Antibody Fv designs against a DUF1244 domain-containing protein

The target, a DUF1244 domain-containing protein: MTTNAPDALDQLDDAVAAEAFRRLVRHLRHRHDAQNIELMGLAGFCRNCLADWIRDAGFEGDKLAARELIHGMPMDEWKSTRQAPATEEQLARMEASIAKNRVE

The starting Fv, numbered sequentially along each chain: VH: QVQLQQSGPRLVRPSQTLSLTCAISGDSLSYSLSGVSWIRQSPSRGLEWLGRTYYSSRWKNDYAVSVKSRITVNPDTSRNQFTLQLNSVTPEDTALYYCARSKIFDHDFYLDYWGQGTLVTVSS VL: QSALTQPASVSGSPGQSITISCTGTSSDVEGLIYVSWYQQHPDKAPKVLLYDVSWRASGVSSRFSGSKSGNTASLTISGLQAEDQADYHCSSDTSTNITVFGGGTKLTVL

Backbone model:
């Protein structure tokens, strides 16, 4: 997103945006059948991206604390109980998708 | 085929700034917005990661605590190059310096292609 | 100060399997959520073998495999061959997004 153009989203009340964000995070926790690698392949972002974004926005915790906040459990626990091994096809799709994230 | 080509001086005097360049070819940095790390190796310390610059929504830097006050790693995307500057060097900075492409997997890094290495001696 | 501990050396005979360990020794690398492994032959740059604990880099033989249990990651080389004689390094990112390397393990093939 460029920051210099008018965008109605910038006018959304912070409290409304925050509640919607929390709903998104809880929904993604519930839909753990949608693996991080699959989200990356589909849309170029995943739960770990949301963790990075709250850190970019000023969350004071470190990388692991942010990941735990977003996933709703320690990341080691998520990887051992929720995450399936990625396939070669998923990895290829993720790589192609990440290339599309570039902003010129 | 991605290749990283290093250049820079092999001898630097104490208190001066060590500057090295890493040029990337065989793929476009504009299509693969990963990053570059600098790593050095010596018999006494083994492999020591120094820092990286990488693109994630914007250019970001991470630096090892041991050199954080003296190091800068910068992209030069117009030249497909990355630079290391290490200020105020001492003989303890003598090492074999590598650049390596920092590839992101699930928001963690690994170093998938490495430069050939540049042996830098810091001596009067 | 984060550190990863590896044995200084390991040895094995052709055809055998060997395992190299990498143990996190600091709260900064607790859990070893992410681990990568590098092979380095004398006078050459390191070459990535594995990332994210167990994923083989492109072109790496299936003889190389990785796992972890608790705060210890393992690189296993099966069907040991003479060309496997090299230094092996583990690496992980800390919770503060700093990359650290283990001290390295020299593998000797006897």

All structures here are computed models, and all binding outcomes are predictions from them, not measurements.

1. Is there any binding benefit from light Asn97 to Tyr? Result: No predicted benefit, and no harm. In CDR-L3, the asparagine hydrogen bonds to target Lys63. Tyrosine instead lies against target Arg55 and Lys63 and hydrogen bonds to target Asp52 and Arg55, while heavy Tyr31 loses its packing with target Arg102. The exchange appears even, and the starting design remains the parent sequence.

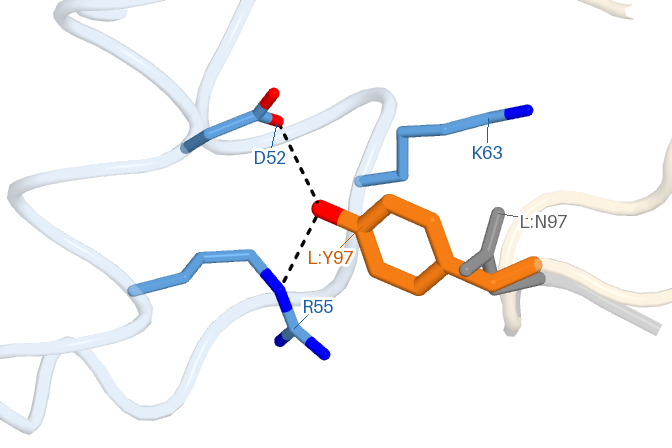
Light Asn97 to Tyr, with the old side chain gray, the new one orange, and target Asp52, Arg55 and Lys63 blue. Only one of the repeated predictions is pictured each time, with dashes for its possible hydrogen bonds; a bond that most other predictions lack is treated as absent in the text.

2. Is the heavy Phe105 to Thr design an improvement over the parent sequence for binding the target? Result: No, it is predicted to be on par. The CDR-H3 phenylalanine rests against target Leu91 and Met94, whereas threonine only grazes Met94. Light Ile33 also trades its backbone hydrogen bond to target Lys79 for packing. The large ring seems dispensable, but the edit is not kept.

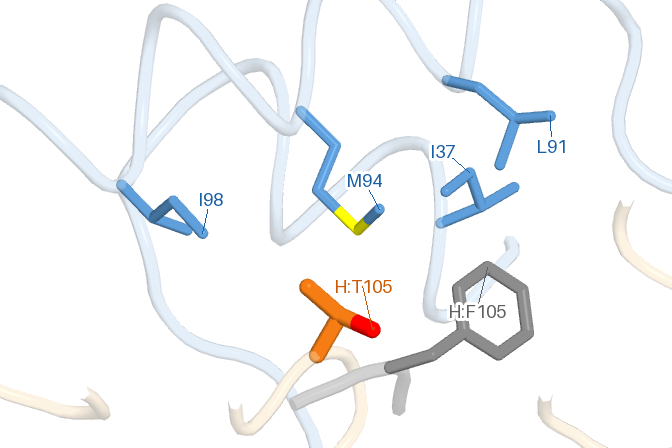
Heavy Phe105 to Thr, with target Ile37, Leu91, Met94 and Ile98.

3. For binding to the target, is light Ile33 to Val an upgrade or a downgrade? Result: Neither; the prediction is a sideways move. The shorter CDR-L1 residue keeps the backbone hydrogen bond to target Lys79 but no longer reaches target Leu64, Met75 and Asp76. Heavy His107 also loses its hydrogen bond to target Asp52. These losses apparently cost little, and isoleucine stays.

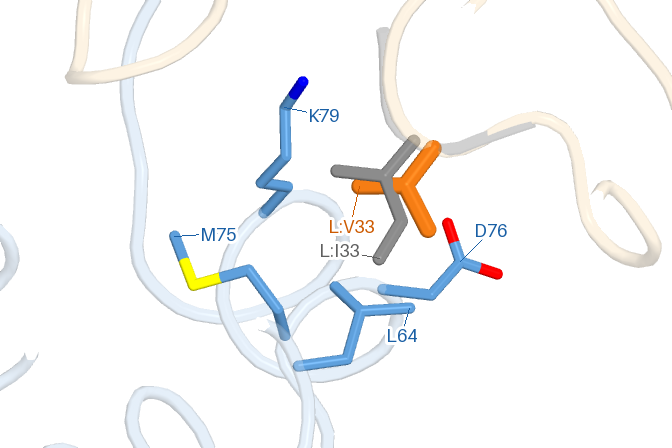
Light Ile33 to Val, with target Leu64, Met75, Asp76 and Lys79.

4. Can you tell me whether binding gets worse or better with heavy Ser30 to Glu? Result: Most likely neither, by prediction. The CDR-H1 serine hydrogen bonds through its backbone to target Arg102. Glutamate could in principle pair with that arginine, but it makes only glancing contact and forms no salt bridge. The parent sequence is unchanged.

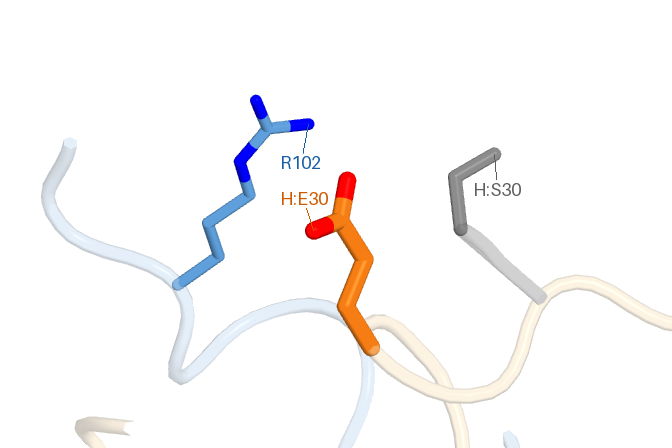
Heavy Ser30 to Glu beside target Arg102, with the old binder overlaid on the new pose.

5. True or false: relative to the parent sequence, heavy His107 to Gly would favor binding? Result: True, and the predicted gain is large. The CDR-H3 histidine sits against target Asn48 and Cys49 and hydrogen bonds to target Asp52 and the Cys49 backbone. Glycine retains only the backbone hydrogen bond to target Arg67. Elsewhere, however, heavy Arg58 gains a salt bridge with target Asp56, heavy Asp106 a hydrogen bond to target Gln83, and heavy Tyr55 contact with target Val103. Removing the ring plausibly lets the heavy loops settle better, so a side chain with contacts can still be in the way. This design becomes the parent sequence.

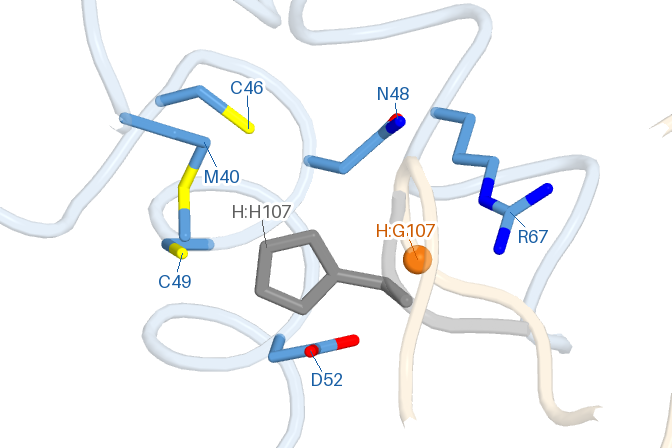
Heavy His107 to Gly, with target Asn48, Cys49, Asp52 and Arg67.

6. Does light Asn97 to Ile improve binding, or is it a liability? Result: It is a large predicted liability. Isoleucine leans on target Arg55 and Lys63, but its side chain cannot replace the asparagine's hydrogen bond to Lys63. Since the bulkier, hydrogen-bonding tyrosine is tolerated in design 1, the likely trouble is leaving these charged residues without a polar partner. Asparagine stays.

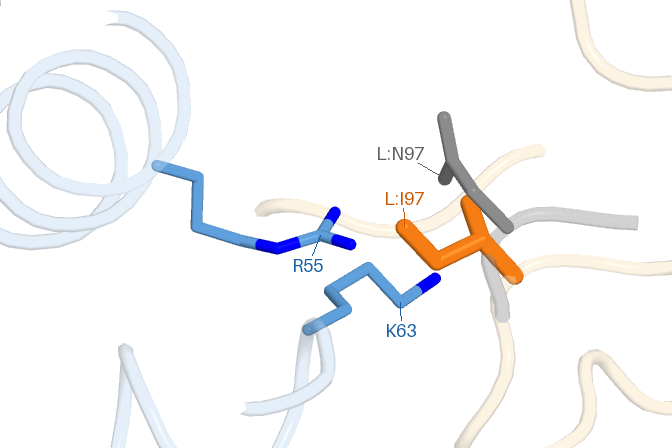
Light Asn97 to Ile, with target Arg55 and Lys63.

7. Is there any binding benefit from light Trp55 to Lys? Result: Neither benefit nor harm is predicted. The CDR-L2 tryptophan covers target Ala86, Thr87 and Leu91, while lysine hardly reaches Ala86. The contacts do not explain why so much packing can go without penalty. The parent sequence keeps tryptophan.

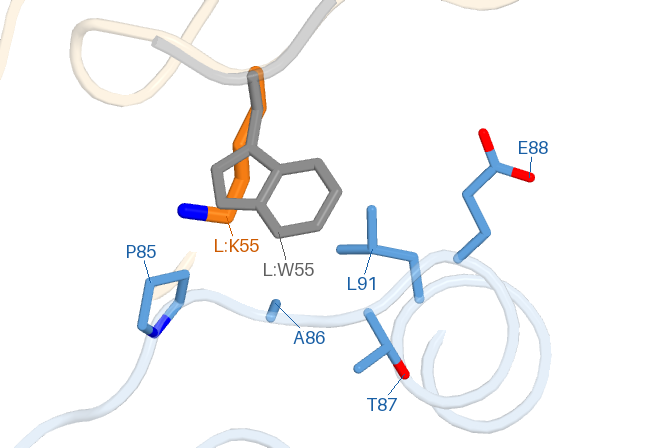
Light Trp55 to Lys, with target Pro85, Ala86, Thr87, Glu88 and Leu91.

8. Is the heavy Ser57 to Phe design an improvement over the parent sequence? Result: Yes, a predicted improvement in binding. The CDR-H2 serine only brushes target Trp53, whereas phenylalanine nestles against target Phe45, Cys49 and Trp53. Covering this nonpolar, largely aromatic patch seems to outweigh the contacts lost between heavy Tyr55 and target Val103, heavy Phe105 and target Met94, and the light Ile33 backbone and target Lys79. The edit is carried forward.

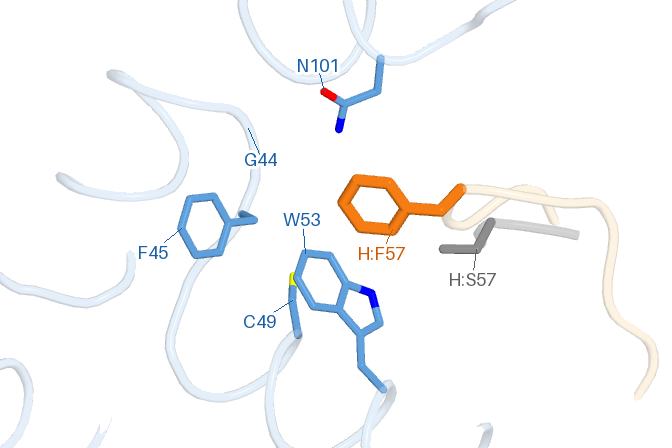
Heavy Ser57 to Phe, with target Phe45, Cys49 and Trp53.

9. For binding, is heavy Tyr31 to Ile together with heavy Phe57 to Leu an upgrade or a downgrade? Result: A large predicted downgrade. At heavy position 31, in CDR-H1, either residue merely skims target Ala99 and Arg102. Leucine at heavy 57 still meets target Trp53 but gives up Phe45 and Cys49. That points to the lost phenylalanine ring, although the paired edits prevent a firm attribution. Neither is kept.

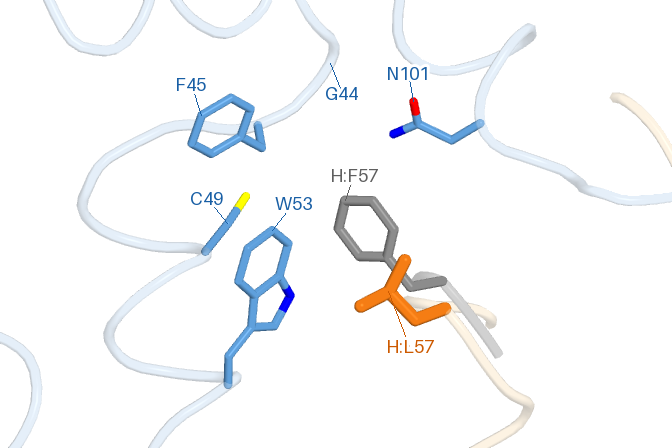
Heavy Phe57 to Leu, with target Phe45, Cys49 and Trp53.

10. Can you tell me whether binding gets worse or better with heavy Lys103 to Ala? Result: Worse, according to the prediction. This CDR-H3 lysine forms a salt bridge with target Glu95, and alanine has no lasting contact with the target. Heavy Asp106 also loses a salt bridge with target Lys79, though light Ile33 regains its backbone bond there. Lost charge pairing is the probable cost, and lysine stays.

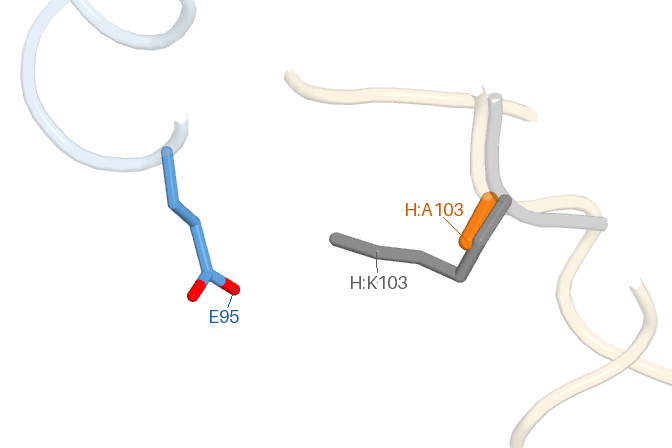
Heavy Lys103 to Ala, with target Glu95.

11. True or false: heavy Asp106 to Tyr combined with light Ile33 to Tyr would favor binding? Result: False; the pair is expected to disfavor it. In CDR-H3, the aspartate side chain hydrogen bonds to target Asn48 and Gln83 and pairs with target Lys79. Tyrosine instead rests on target Asn36 and Ile37, with backbone bonds to target Asn48 and Arg67. Light Tyr33 keeps contact with target Leu64 but loses Met75 and Asp76. Either edit could be responsible, and both are dropped.

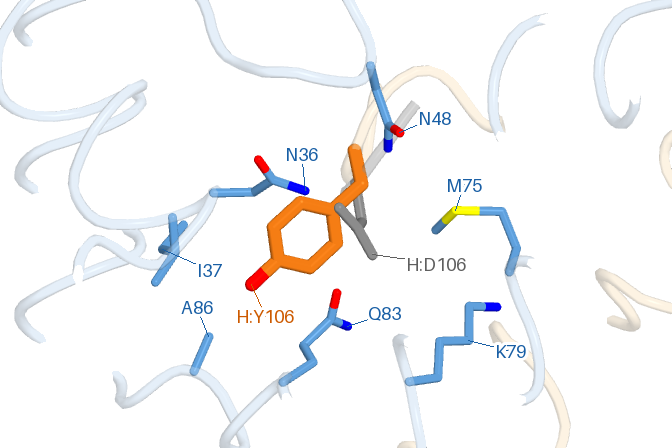
Heavy Asp106 to Tyr, with target Asn36, Ile37, Asn48, Lys79 and Gln83.

12. Does heavy Tyr31 to Val improve binding, or is it a liability? Result: Neither; it is computed to be neutral. Valine sits against target Ala99, where tyrosine has only faint contact with target Ala99 and Arg102. The edit is not kept, but tolerance of a smaller branched residue here strengthens the suspicion that heavy Leu57 causes the loss in design 9.

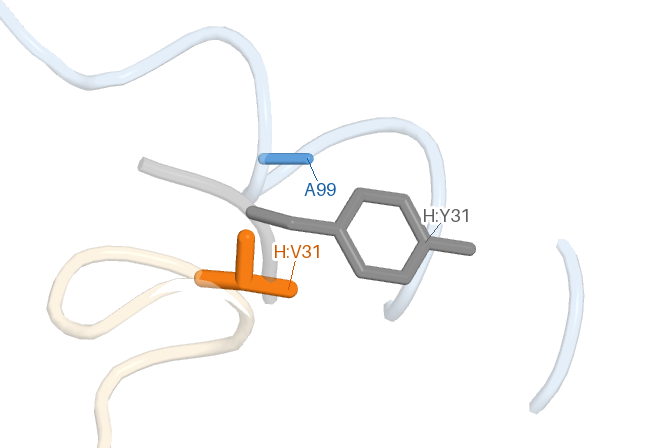
Heavy Tyr31 to Val, with target Ala99.

13. Is there any binding benefit from light Ser95 to Asn? Result: No benefit and no harm are expected. Both CDR-L3 residues lie against target Asp62 and Leu64 and bond backbone to backbone with target Lys63. The serine's hydrogen bond to target Asp62 disappears, which suggests it contributes little. Serine remains in the parent sequence.

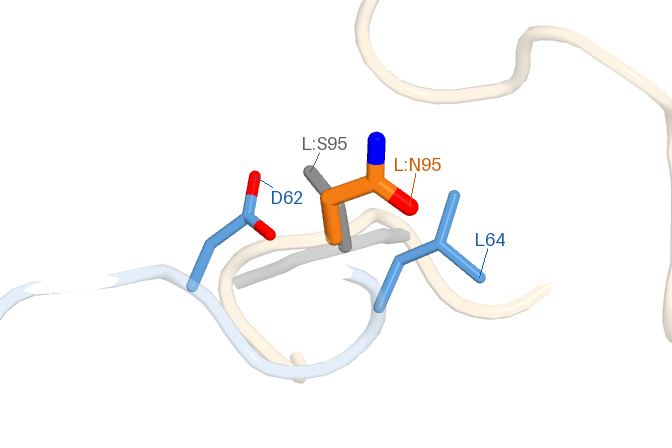
Light Ser95 to Asn, with target Asp62 and Leu64.

14. Is the heavy Tyr55 to Arg design an improvement over the parent sequence? Result: No, it is a step backward in predicted binding. The CDR-H2 tyrosine lies against target Arg102, while the new arginine contacts target Val103 instead. An aromatic ring is plausibly a better neighbor for target Arg102 than another positive charge. Tyrosine stays.

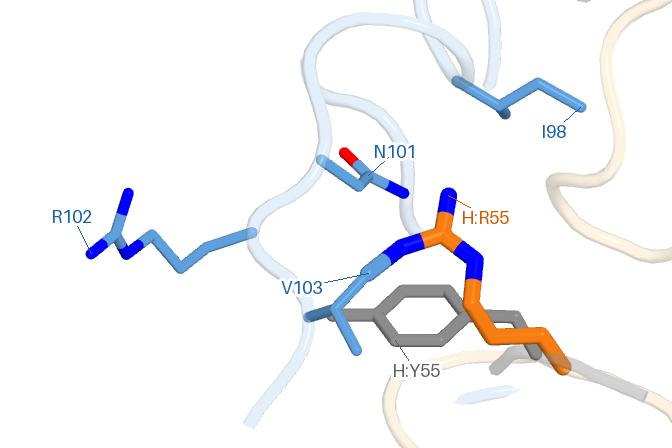
Heavy Tyr55 to Arg, with target Ile98, Asn101, Arg102 and Val103.

15. For binding, is heavy Gly107 to Glu an upgrade or a downgrade? Result: A predicted downgrade. Glutamate keeps the backbone bond to target Arg67 and touches target Asn48, but brings its negative charge close to target Asp52. Heavy Asp106 loses its backbone bond to target Asn48, and light Ile33 its contact with target Met75. Repulsion probably adds to the crowding inferred for histidine. Glycine stays.

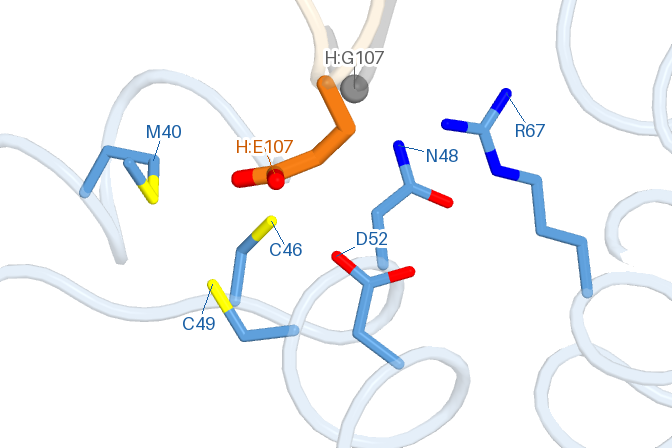
Heavy Gly107 to Glu, with target Asn48, Cys49, Asp52 and Arg67.

16. Can you tell me whether binding gets worse or better with heavy Phe105 to Val plus light Asn97 to Asp? Result: Better, the models indicate. Valine keeps contact with target Leu91 but not Ala86. Aspartate exchanges the hydrogen bond to target Lys63 for a salt bridge with target Arg55. Light Asp52 gains a hydrogen bond to target Gln83, and light Thr94 a backbone bond to target Lys63, while heavy Asp106 loses its side-chain links to target Asn48, Lys79 and Gln83. The new salt bridge is an attractive explanation, but this design cannot separate the edits. Both enter the parent sequence.

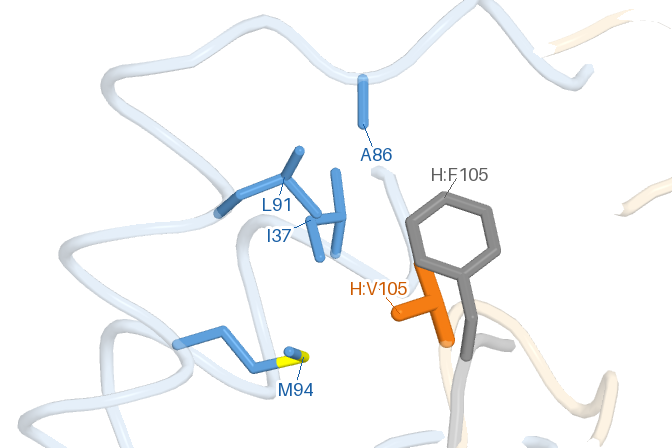
Heavy Phe105 to Val, with target Ile37, Ala86, Leu91 and Met94.

17. True or false: relative to the parent sequence, light Asp97 to Thr would favor binding? Result: False; it is predicted to disfavor binding. Threonine touches target Lys63 but loses the salt bridge with target Arg55. Light Asp52 also releases target Gln83, and the renewed links from heavy Asp106 to target Lys79 and Gln83 apparently do not compensate. This single edit supports a role for the aspartate. Threonine, like isoleucine earlier, offers packing here without a polar bond, and it is not kept.

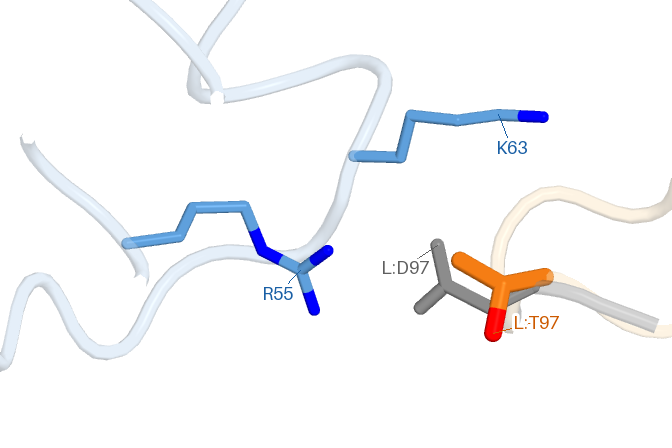
Light Asp97 to Thr, with target Arg55 and Lys63.

18. Does light Ile33 to Tyr, on its own, improve binding, or is it a liability? Result: It is a predicted liability. Isoleucine contacts target Leu64 and Asp76, with a backbone bond to target Lys79. Tyrosine lies against Leu64 and Lys79 and hydrogen bonds to target Arg67, which light Tyr34 no longer does. Heavy Asp108 gains salt bridges with target Lys63 and Arg67, and heavy Asp106 replaces light Asp52 as the partner of target Gln83. These mixed changes do not clearly explain the loss, though the tolerance of valine suggests the ring is too bulky. Isoleucine stays.

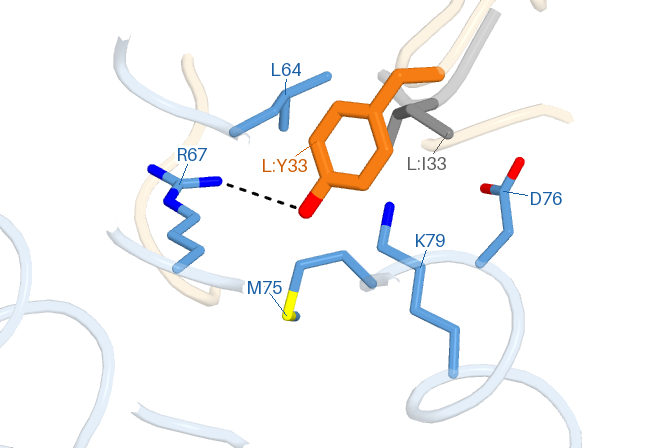
Light Ile33 to Tyr, with target Leu64, Arg67, Met75, Asp76 and Lys79.

The best overall is design 16, which carries heavy Ser57 to Phe, heavy Phe105 to Val, heavy His107 to Gly and light Asn97 to Asp. Its interface is modeled with confidence, and its predicted binding is far better than that of the starting design.

Its sequence: VH: QVQLQQSGPRLVRPSQTLSLTCAISGDSLSYSLSGVSWIRQSPSRGLEWLGRTYYSFRWKNDYAVSVKSRITVNPDTSRNQFTLQLNSVTPEDTALYYCARSKIVDGDFYLDYWGQGTLVTVSS VL: QSALTQPASVSGSPGQSITISCTGTSSDVEGLIYVSWYQQHPDKAPKVLLYDVSWRASGVSSRFSGSKSGNTASLTISGLQAEDQADYHCSSDTSTDITVFGGGTKLTVL

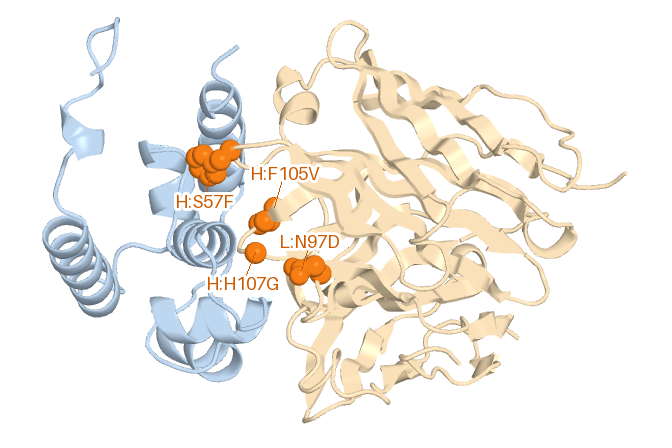
The whole final complex, with the target pale blue, the binder pale orange, and side chains that differ from the start as orange spheres.

What, then, does this target want from a binder? The predictions favor glycine at heavy 107, leaving room near target Asn48, Cys49 and Asp52, and phenylalanine at heavy 57, covering target Phe45, Cys49 and Trp53. They favor complementary charges, with heavy Lys103 facing target Glu95 and light Asp97 facing target Arg55. They also prefer tyrosine at heavy 55 beside target Arg102, and a modest aliphatic residue at light 33.

Further modeled salt bridges join heavy Arg58 and Lys60 to target Asp56, light Asp52 to target Lys79, light Lys68 to target Asp76, and light Asp93 to target Lys63, although no edit tests them directly. Heavy positions 30, 31 and 105 and light positions 55 and 95 tolerate the single edits tried.

The predictions argue against bulk or negative charge at heavy 107, removing the charge at heavy 103, arginine at heavy 55, tyrosine at light 33, side chains at light 97 that make no polar bond to the target, and probably giving up the ring at heavy 57.